Student: How can a nanobody grip a helical surface where oily side chains lie among charged and polar ones? The target is a CopG family ribbon-helix-helix protein from Chloroflexota.

Target: MKTTTITKSIRLSPDESQELARLSEHHAQSESALMKKWIQDGIRKEKLELALQAYQQRKVDLRTGAIMAGVSFNQFIQEVEAHNIVILDDQGFLERLAMLADAFQNERLRAAVQKMMAAEQSA

Starting nanobody: QVQLVETGGGSVQAGDSLTLSCAASERIDSFLLIGWYRQVPGKEREPVAALITFLDDLNYADSVEGRFTISRDNAKNTMYLRMSSLKPEDTAVYYCAADRGTSRSKELDYWGQGTQVTVSS

Predicted complex (target, then binder):
């Protein structure tokens, strides 16, 4: 009663149905389990792409982008960096962080800023 | 437009505690950095405490380490500076500040108007 599932129906061509059956046997998983896995993977990938685009367009901050993507804050920053999206379209933010790292004598923050700046130059 | 409003300043005696509040017109969790600065007349503003939100990295000036605590309440869109064991040298105008990474300036993006804290011997 507290667990609700909703059935969605799709039509497959004969070729698509045959391939699904073959892959079901190959992976030793039911056809429905495979389809559900592929839908879940597709949703996960799409959520990340939408979040990265929203961040790049300055519509969301990093924390909201991570929530949107369904990943941790650190994972989202790593994805932003891996997609060569400037965490700062505004170069001034990295300079302001560097100044704060110096003012507080924070080596961990200084290292993180240097890594972000190196990723910018490699792009 | 983001507005930051400080409250909680006042006059206290050495050894007392005081908590400053900074209400934001937008979500506190939308900023990459939040912090508190202070300024004594005739001197430059100096950083007191800062939180780098996406690293969860807390920072305090050496002169306030162990006495001051920065915190936030996302539900109330408010950041705080709890100051304990106050000393006369903590007398200053205190500013809250925040950064969203949208300016090319060397200054943080957003600043409050400041609130006076005076600590008497």
């Amino acid at each position: 009663m507290k667990t609700t599932t909703i059935t969605k129906s799709i039509r497959l061509s004969p070729d698509e149905s045959q391939e699904l059956a073959r892959l079901s046997e190959h992976h030793a998983q039911s056809e429905s389990a495979l389809m559900k896995k592929w839908i879940q993977d597709g949703i996960r990938k799409e959520k990340l792409e939408l979040a990265l685009q929203a961040y790049q367009q300055r519509k969301v901050d990093l924390r909201t982008g991570a929530i949107m993507a369904g990943v941790s804050f650190n994972q989202f920053i790593q994805e932003v960096e891996a997609h060569n999206i400037v965490i700062l379209d505004d170069q001034g933010f990295l300079e302001r962080l560097a100044m704060l790292a110096d003012a507080f004598q924070n080596e961990r923050l200084r290292a993180a800023v240097q890594k972000m700046m190196a990723a910018e130059q490699s792009a | 437009q983001v507005q930051l409003v400080e409250t909680g300043g006042g006059s206290v005696q050495a050894g007392d505690s005081l908590t400053l509040s900074c209400a934001a017109s937008e979500r506190i969790d939308s900023f990459l950095l939040i912090g508190w600065y202070r300024q004594v007349p005739g001197k430059e503003r100096e950083p007191v405490a800062a939180l780098i939100t996406f690293l969860d990295d807390l920072n305090y000036a050496d002169s306030v380490e162990g006495r001051f605590t920065i915190s936030r309440d996302n539900a109330k869109n408010t950041m705080y500076l709890r100051m304990s064991s106050l000393k006369p040298e903590d007398t200053a105008v205190y500013y809250c500040a925040a950064d969203r990474g949208t300016s090319r300036s060397k200054e943080l993006d957003y600043w409050g108007q400041g609130t006076q804290v005076t600590v008497s011997s």

Tutor: It has to cover the oily groups without stranding the polar ones. At the start, binder Phe54 in CDR2 lies against target Ile77, Phe93, Leu97 and Met116, while CDR3 gathers around target Arg96. Numbering is sequential along each chain, not an antibody scheme. All structures and binding effects here are predictions; no binder has been made or tested.

Student: What comes of changing the binder's threonine 53 to isoleucine, serine 105 to asparagine and lysine 106 to tyrosine?

Tutor: Predicted binding is essentially unchanged, so the starting design remains the incumbent, the best so far. Ile53 meets target Asn74, Tyr106 meets target Met99, and Asn105 keeps a backbone hydrogen bond with target Arg96. But the pose shifts, costing contacts with target Phe93 and Leu97, so gains and losses may cancel.

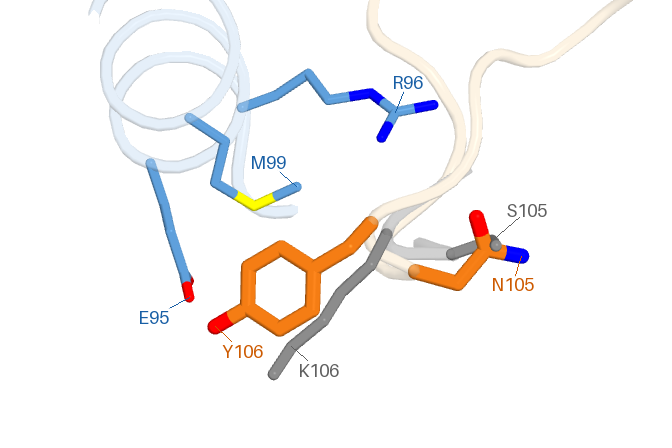
Lysine 106 to tyrosine and serine 105 to asparagine near target Glu95, Arg96 and Met99, with old side chains gray, new ones orange and target residues blue. In every panel, a dashed line is a polar contact in that particular model; some don't hold up in repeat predictions, and the text doesn't count them.

Student: And leucine 32 to tryptophan, aspartate 57 to serine and serine 105 to asparagine?

Tutor: Predicted affinity increases, and all three carry forward. In CDR1, Leu32 lay against target Phe93; the broader Trp32 also reaches Phe73, Leu97 and Leu100. Ser57 keeps the hydrogen bond to target Asn106 but loses the salt bridge to Arg108, and Asn105 bonds as serine did. The indole ring suits this oily patch, though this step cannot apportion credit.

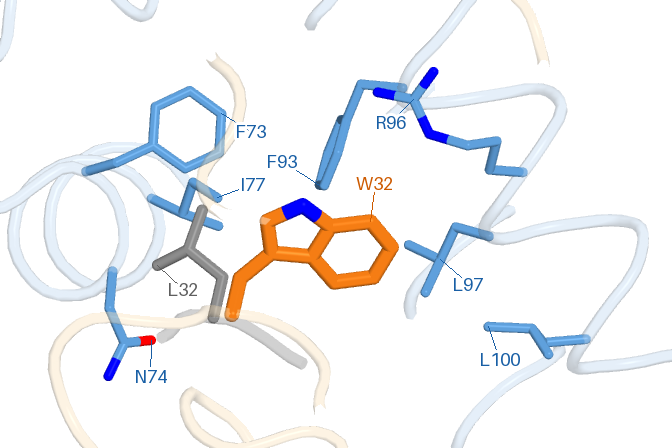
Leucine 32 to tryptophan among target Phe73, Phe93, Leu97 and Leu100.

Student: What about arginine 104 to serine, in CDR3?

Tutor: Predicted binding is reduced, and the incumbent stays. Arg104 formed a salt bridge with target Asp61, whereas serine only grazes target Arg63, Gly92 and Arg96. Losing the charge pair is the likely cost.

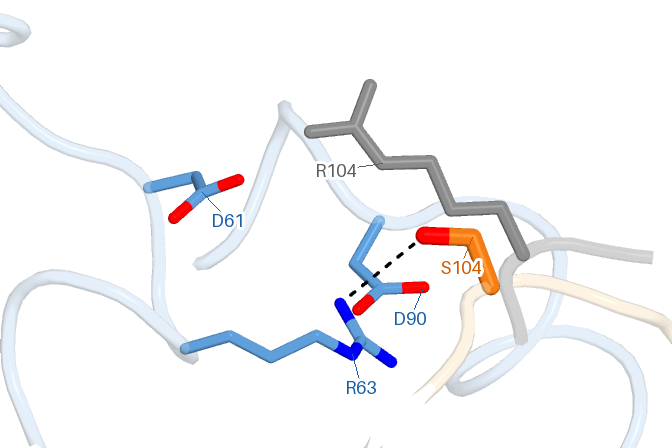
Arginine 104 to serine near target Asp61, Arg63 and Asp90.

Student: Suppose we change leucine 55 to serine, aspartate 56 to alanine and aspartate 99 to leucine.

Tutor: Predicted affinity decreases sharply, with no reliable placement of the binder. In the incumbent, Leu55 lies against target Leu109 and Ala112, Asp56 skims target Arg108, and Asp99 pairs with target Arg96. Oily contact and a salt bridge are removed together, so no single replacement can be blamed.

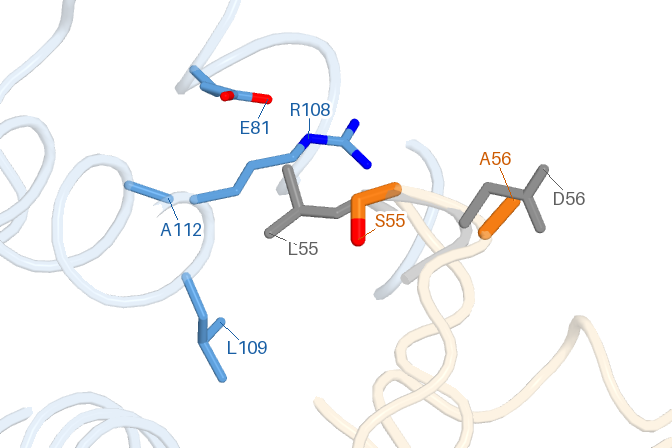
Leucine 55 to serine and aspartate 56 to alanine, laid onto the earlier pose near target Arg108, Leu109 and Ala112.

Student: How does leucine 108 to isoleucine, in CDR3, fare?

Tutor: Predicted binding is improved, making this the incumbent. Either side chain only brushes target Arg96. Elsewhere, binder Leu55 takes over target Met116 from Phe54 and gives up its contacts with target Arg108 and Ala112. These changes do not clearly explain the gain.

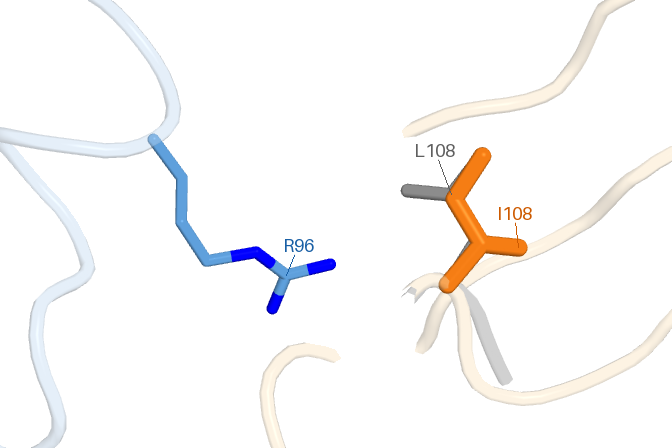
Leucine 108 to isoleucine beside target Arg96.

Student: What happens with tryptophan 32 to leucine?

Tutor: There is a large decrease in predicted affinity, so tryptophan stays. Leucine keeps target Phe93 and finds Val86, but loses Phe73, Leu97 and Leu100. The pose shifts, and CDR2 lets go of target Asn74, Ile77 and Met116. This replacement isolates position 32, and suggests that the large ring steadies the whole interface.

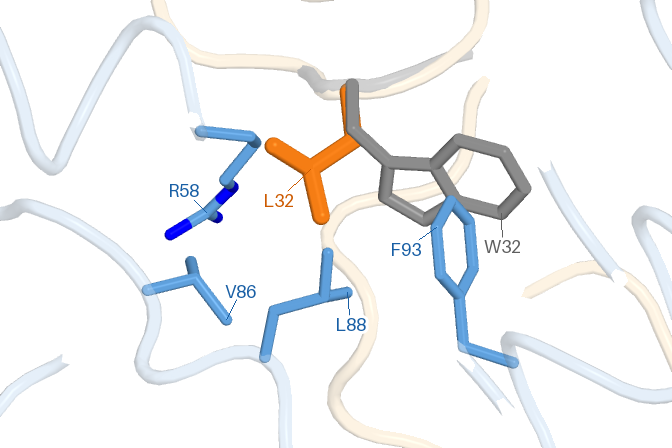
Tryptophan 32 to leucine near target Val86, Leu88 and Phe93.

Student: And glycine 101 to aspartate, in CDR3?

Tutor: Predicted binding is greatly reduced, and the incumbent holds. Glycine had no lasting target contact. Asp101 adds a backbone hydrogen bond with target Arg96, and binder Thr102 now meets target Phe73 and Phe93, so the contacts do not account for the loss.

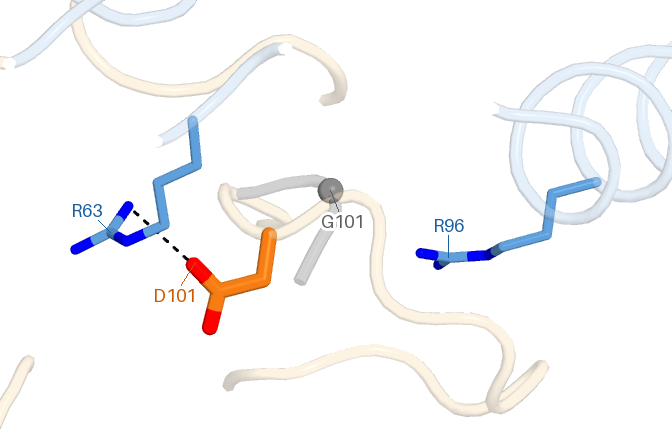
Glycine 101 to aspartate near target Arg63 and Arg96.

Student: What does alanine 50 to glycine do?

Tutor: It greatly reduces predicted binding and is dropped. Ala50, in CDR2, rests its methyl group against target Phe104, which glycine hardly reaches. That probably leaves a gap beside the ring, and glycine may also loosen the binder's backbone.

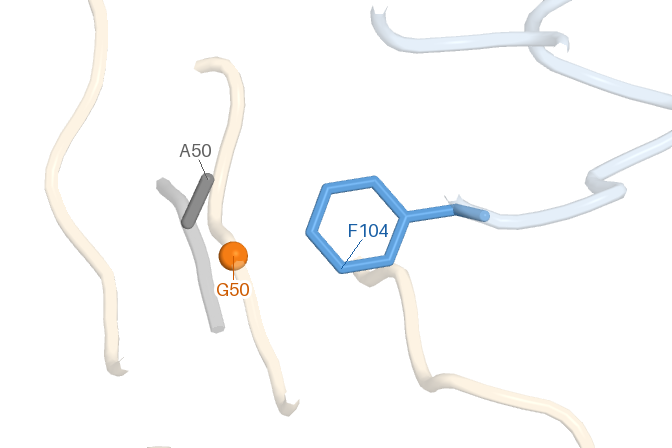
Alanine 50 to glycine beside target Phe104.

Student: What about glycine 101 to arginine?

Tutor: Predicted affinity decreases steeply, so glycine remains. Arginine merely skims target Arg96, while the pose shifts and binder Trp32, Thr53 and Phe54 lose target Phe73, Asn74 and Ile77, respectively. Since both charges fare badly, the loop may need glycine's small size or backbone freedom.

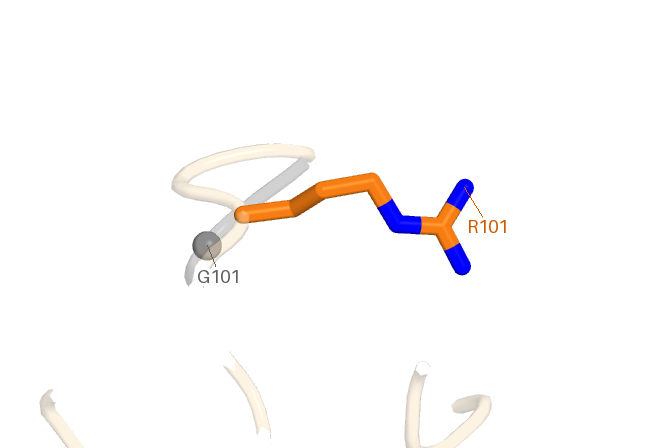
Glycine 101 to arginine, with no target residue close enough to be drawn.

Student: How about phenylalanine 54 to lysine?

Tutor: Predicted binding is much reduced, and no dependable pose emerges. The incumbent's Phe54 nestles against target Ile77, Phe93 and Leu97. Burying a charged amine among those side chains would presumably be costly.

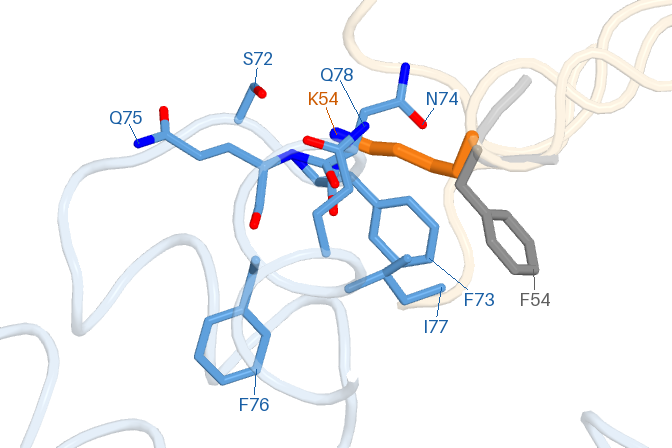
Phenylalanine 54 to lysine, laid onto the earlier pose near target Phe73, Asn74 and Ile77.

Student: And phenylalanine 54 to histidine?

Tutor: Predicted affinity again decreases greatly, with the binder's placement uncertain. Histidine is a flat ring, but smaller and more polar, so it is probably a poor partner for the same oily residues.

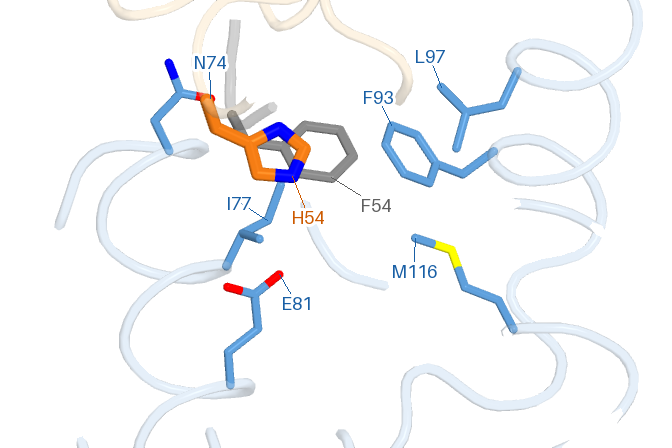
Phenylalanine 54 to histidine near target Ile77, Phe93 and Leu97.

Student: And phenylalanine 54 to isoleucine?

Tutor: This too greatly reduces predicted binding and yields no trustworthy pose, so Phe54 stays. Isoleucine is oily, but short and branched. Together, the three replacements suggest that this spot wants a side chain that is large, flat and nonpolar at once.

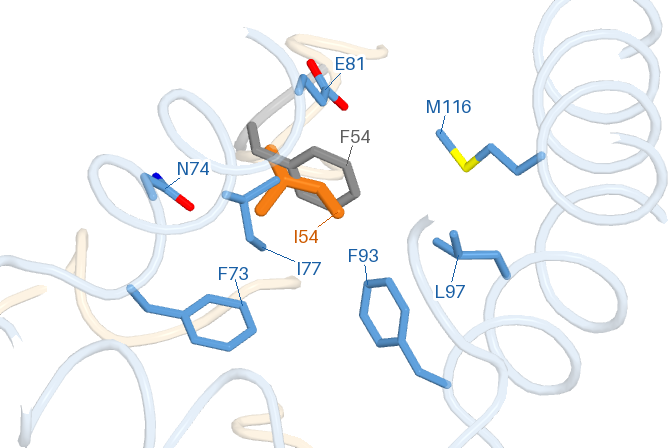
Phenylalanine 54 to isoleucine near target Ile77, Phe93, Leu97 and Met116.

Student: What follows from aspartate 29 to serine, isoleucine 52 to leucine and lysine 106 to serine?

Tutor: Predicted affinity decreases markedly, and none is kept. Ser29 in CDR1 preserves the backbone hydrogen bond with target Asn74. Leu52 in CDR2 holds target Leu97 and Leu109 but loses Leu100. Ser106 forfeits lysine's salt bridge to target Glu95 and its close fit against Arg96. Either loss could matter, and they cannot be separated here.

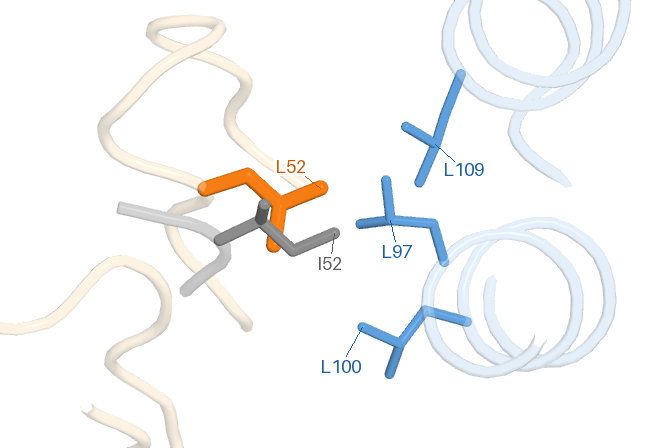
Isoleucine 52 to leucine among target Leu97, Leu100 and Leu109.

Student: What of phenylalanine 31 to asparagine, in CDR1?

Tutor: Predicted binding is reduced, leaving the incumbent in place. Phe31 only grazed target Asn74, and asparagine makes no persistent contact, while CDR3 gains backbone hydrogen bonds with target Arg63. The contacts explain little; perhaps the ring supports the loop carrying Trp32.

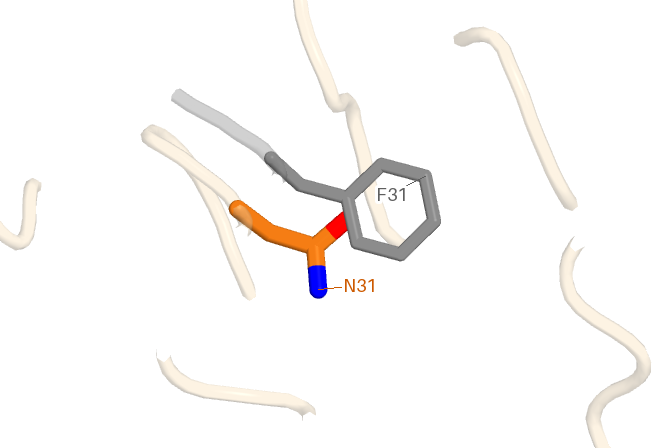
Phenylalanine 31 to asparagine, with no target residue close enough to be drawn.

Student: And lysine 106 to tyrosine, by itself?

Tutor: Predicted affinity increases, and the replacement is kept. Lysine lay along target Glu95 and Arg96. Tyrosine gives up the Glu95 salt bridge but fits among target Arg63, Phe73, Gln91, Gly92, Phe93 and Arg96, with a backbone hydrogen bond to Arg96. Binder Asp99 loses its salt bridge, while Gly101 and Ser103 gain backbone hydrogen bonds with target Arg63. A ring with a polar tip plausibly suits this mixed surface. In the first step, with different neighbours, the same tyrosine sat by target Met99 and its trio brought no predicted gain, so context seems to matter.

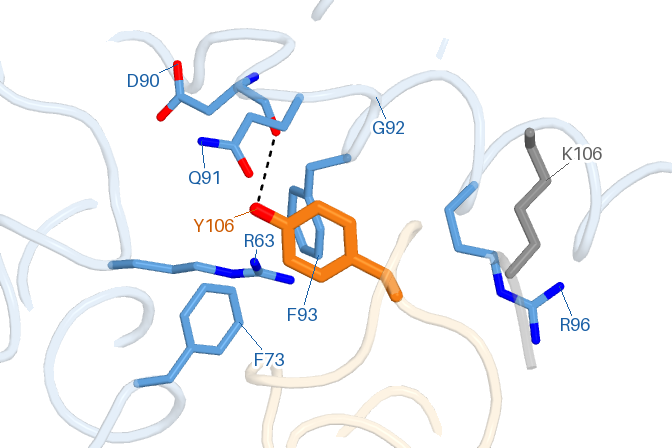
Lysine 106 to tyrosine among target Arg63, Phe73, Gln91, Gly92, Phe93 and Arg96.

Student: Which design is best overall?

Tutor: This last incumbent, carrying Trp32, Ser57, Asn105, Tyr106 and Ile108. Its predicted binding is greatly improved over the start, though confidence in the modelled interface is only moderate.

Final nanobody: QVQLVETGGGSVQAGDSLTLSCAASERIDSFWLIGWYRQVPGKEREPVAALITFLDSLNYADSVEGRFTISRDNAKNTMYLRMSSLKPEDTAVYYCAADRGTSRNYEIDYWGQGTQVTVSS

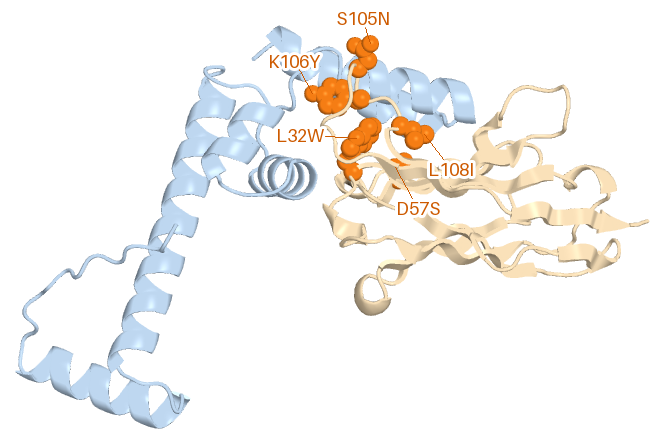
The whole final complex, with the target pale blue, the binder pale orange and side chains that differ from the start as orange spheres.

Student: So what does this target want from a binder?

Tutor: The predictions favor aromatic side chains around target Phe93: tryptophan at binder position 32, reaching Phe73, Leu97 and Leu100; phenylalanine at 54, against Ile77; and tyrosine at 106, by Arg63 and Arg96. Smaller oily groups extend the cover, with binder Ala50 on target Phe104, Ile52 among the target's leucines and Leu55 on Met116. At the rim, binder Thr53 and Asn59 hydrogen-bond to target Asn74 and Asn106.

The predictions also favor keeping binder Phe31 and Arg104, and isoleucine at 108, although none makes a firm contact in the final model. They disfavor shrinking positions 32 or 50, putting polar or short branched side chains at 54, and giving Gly101 a charged side chain.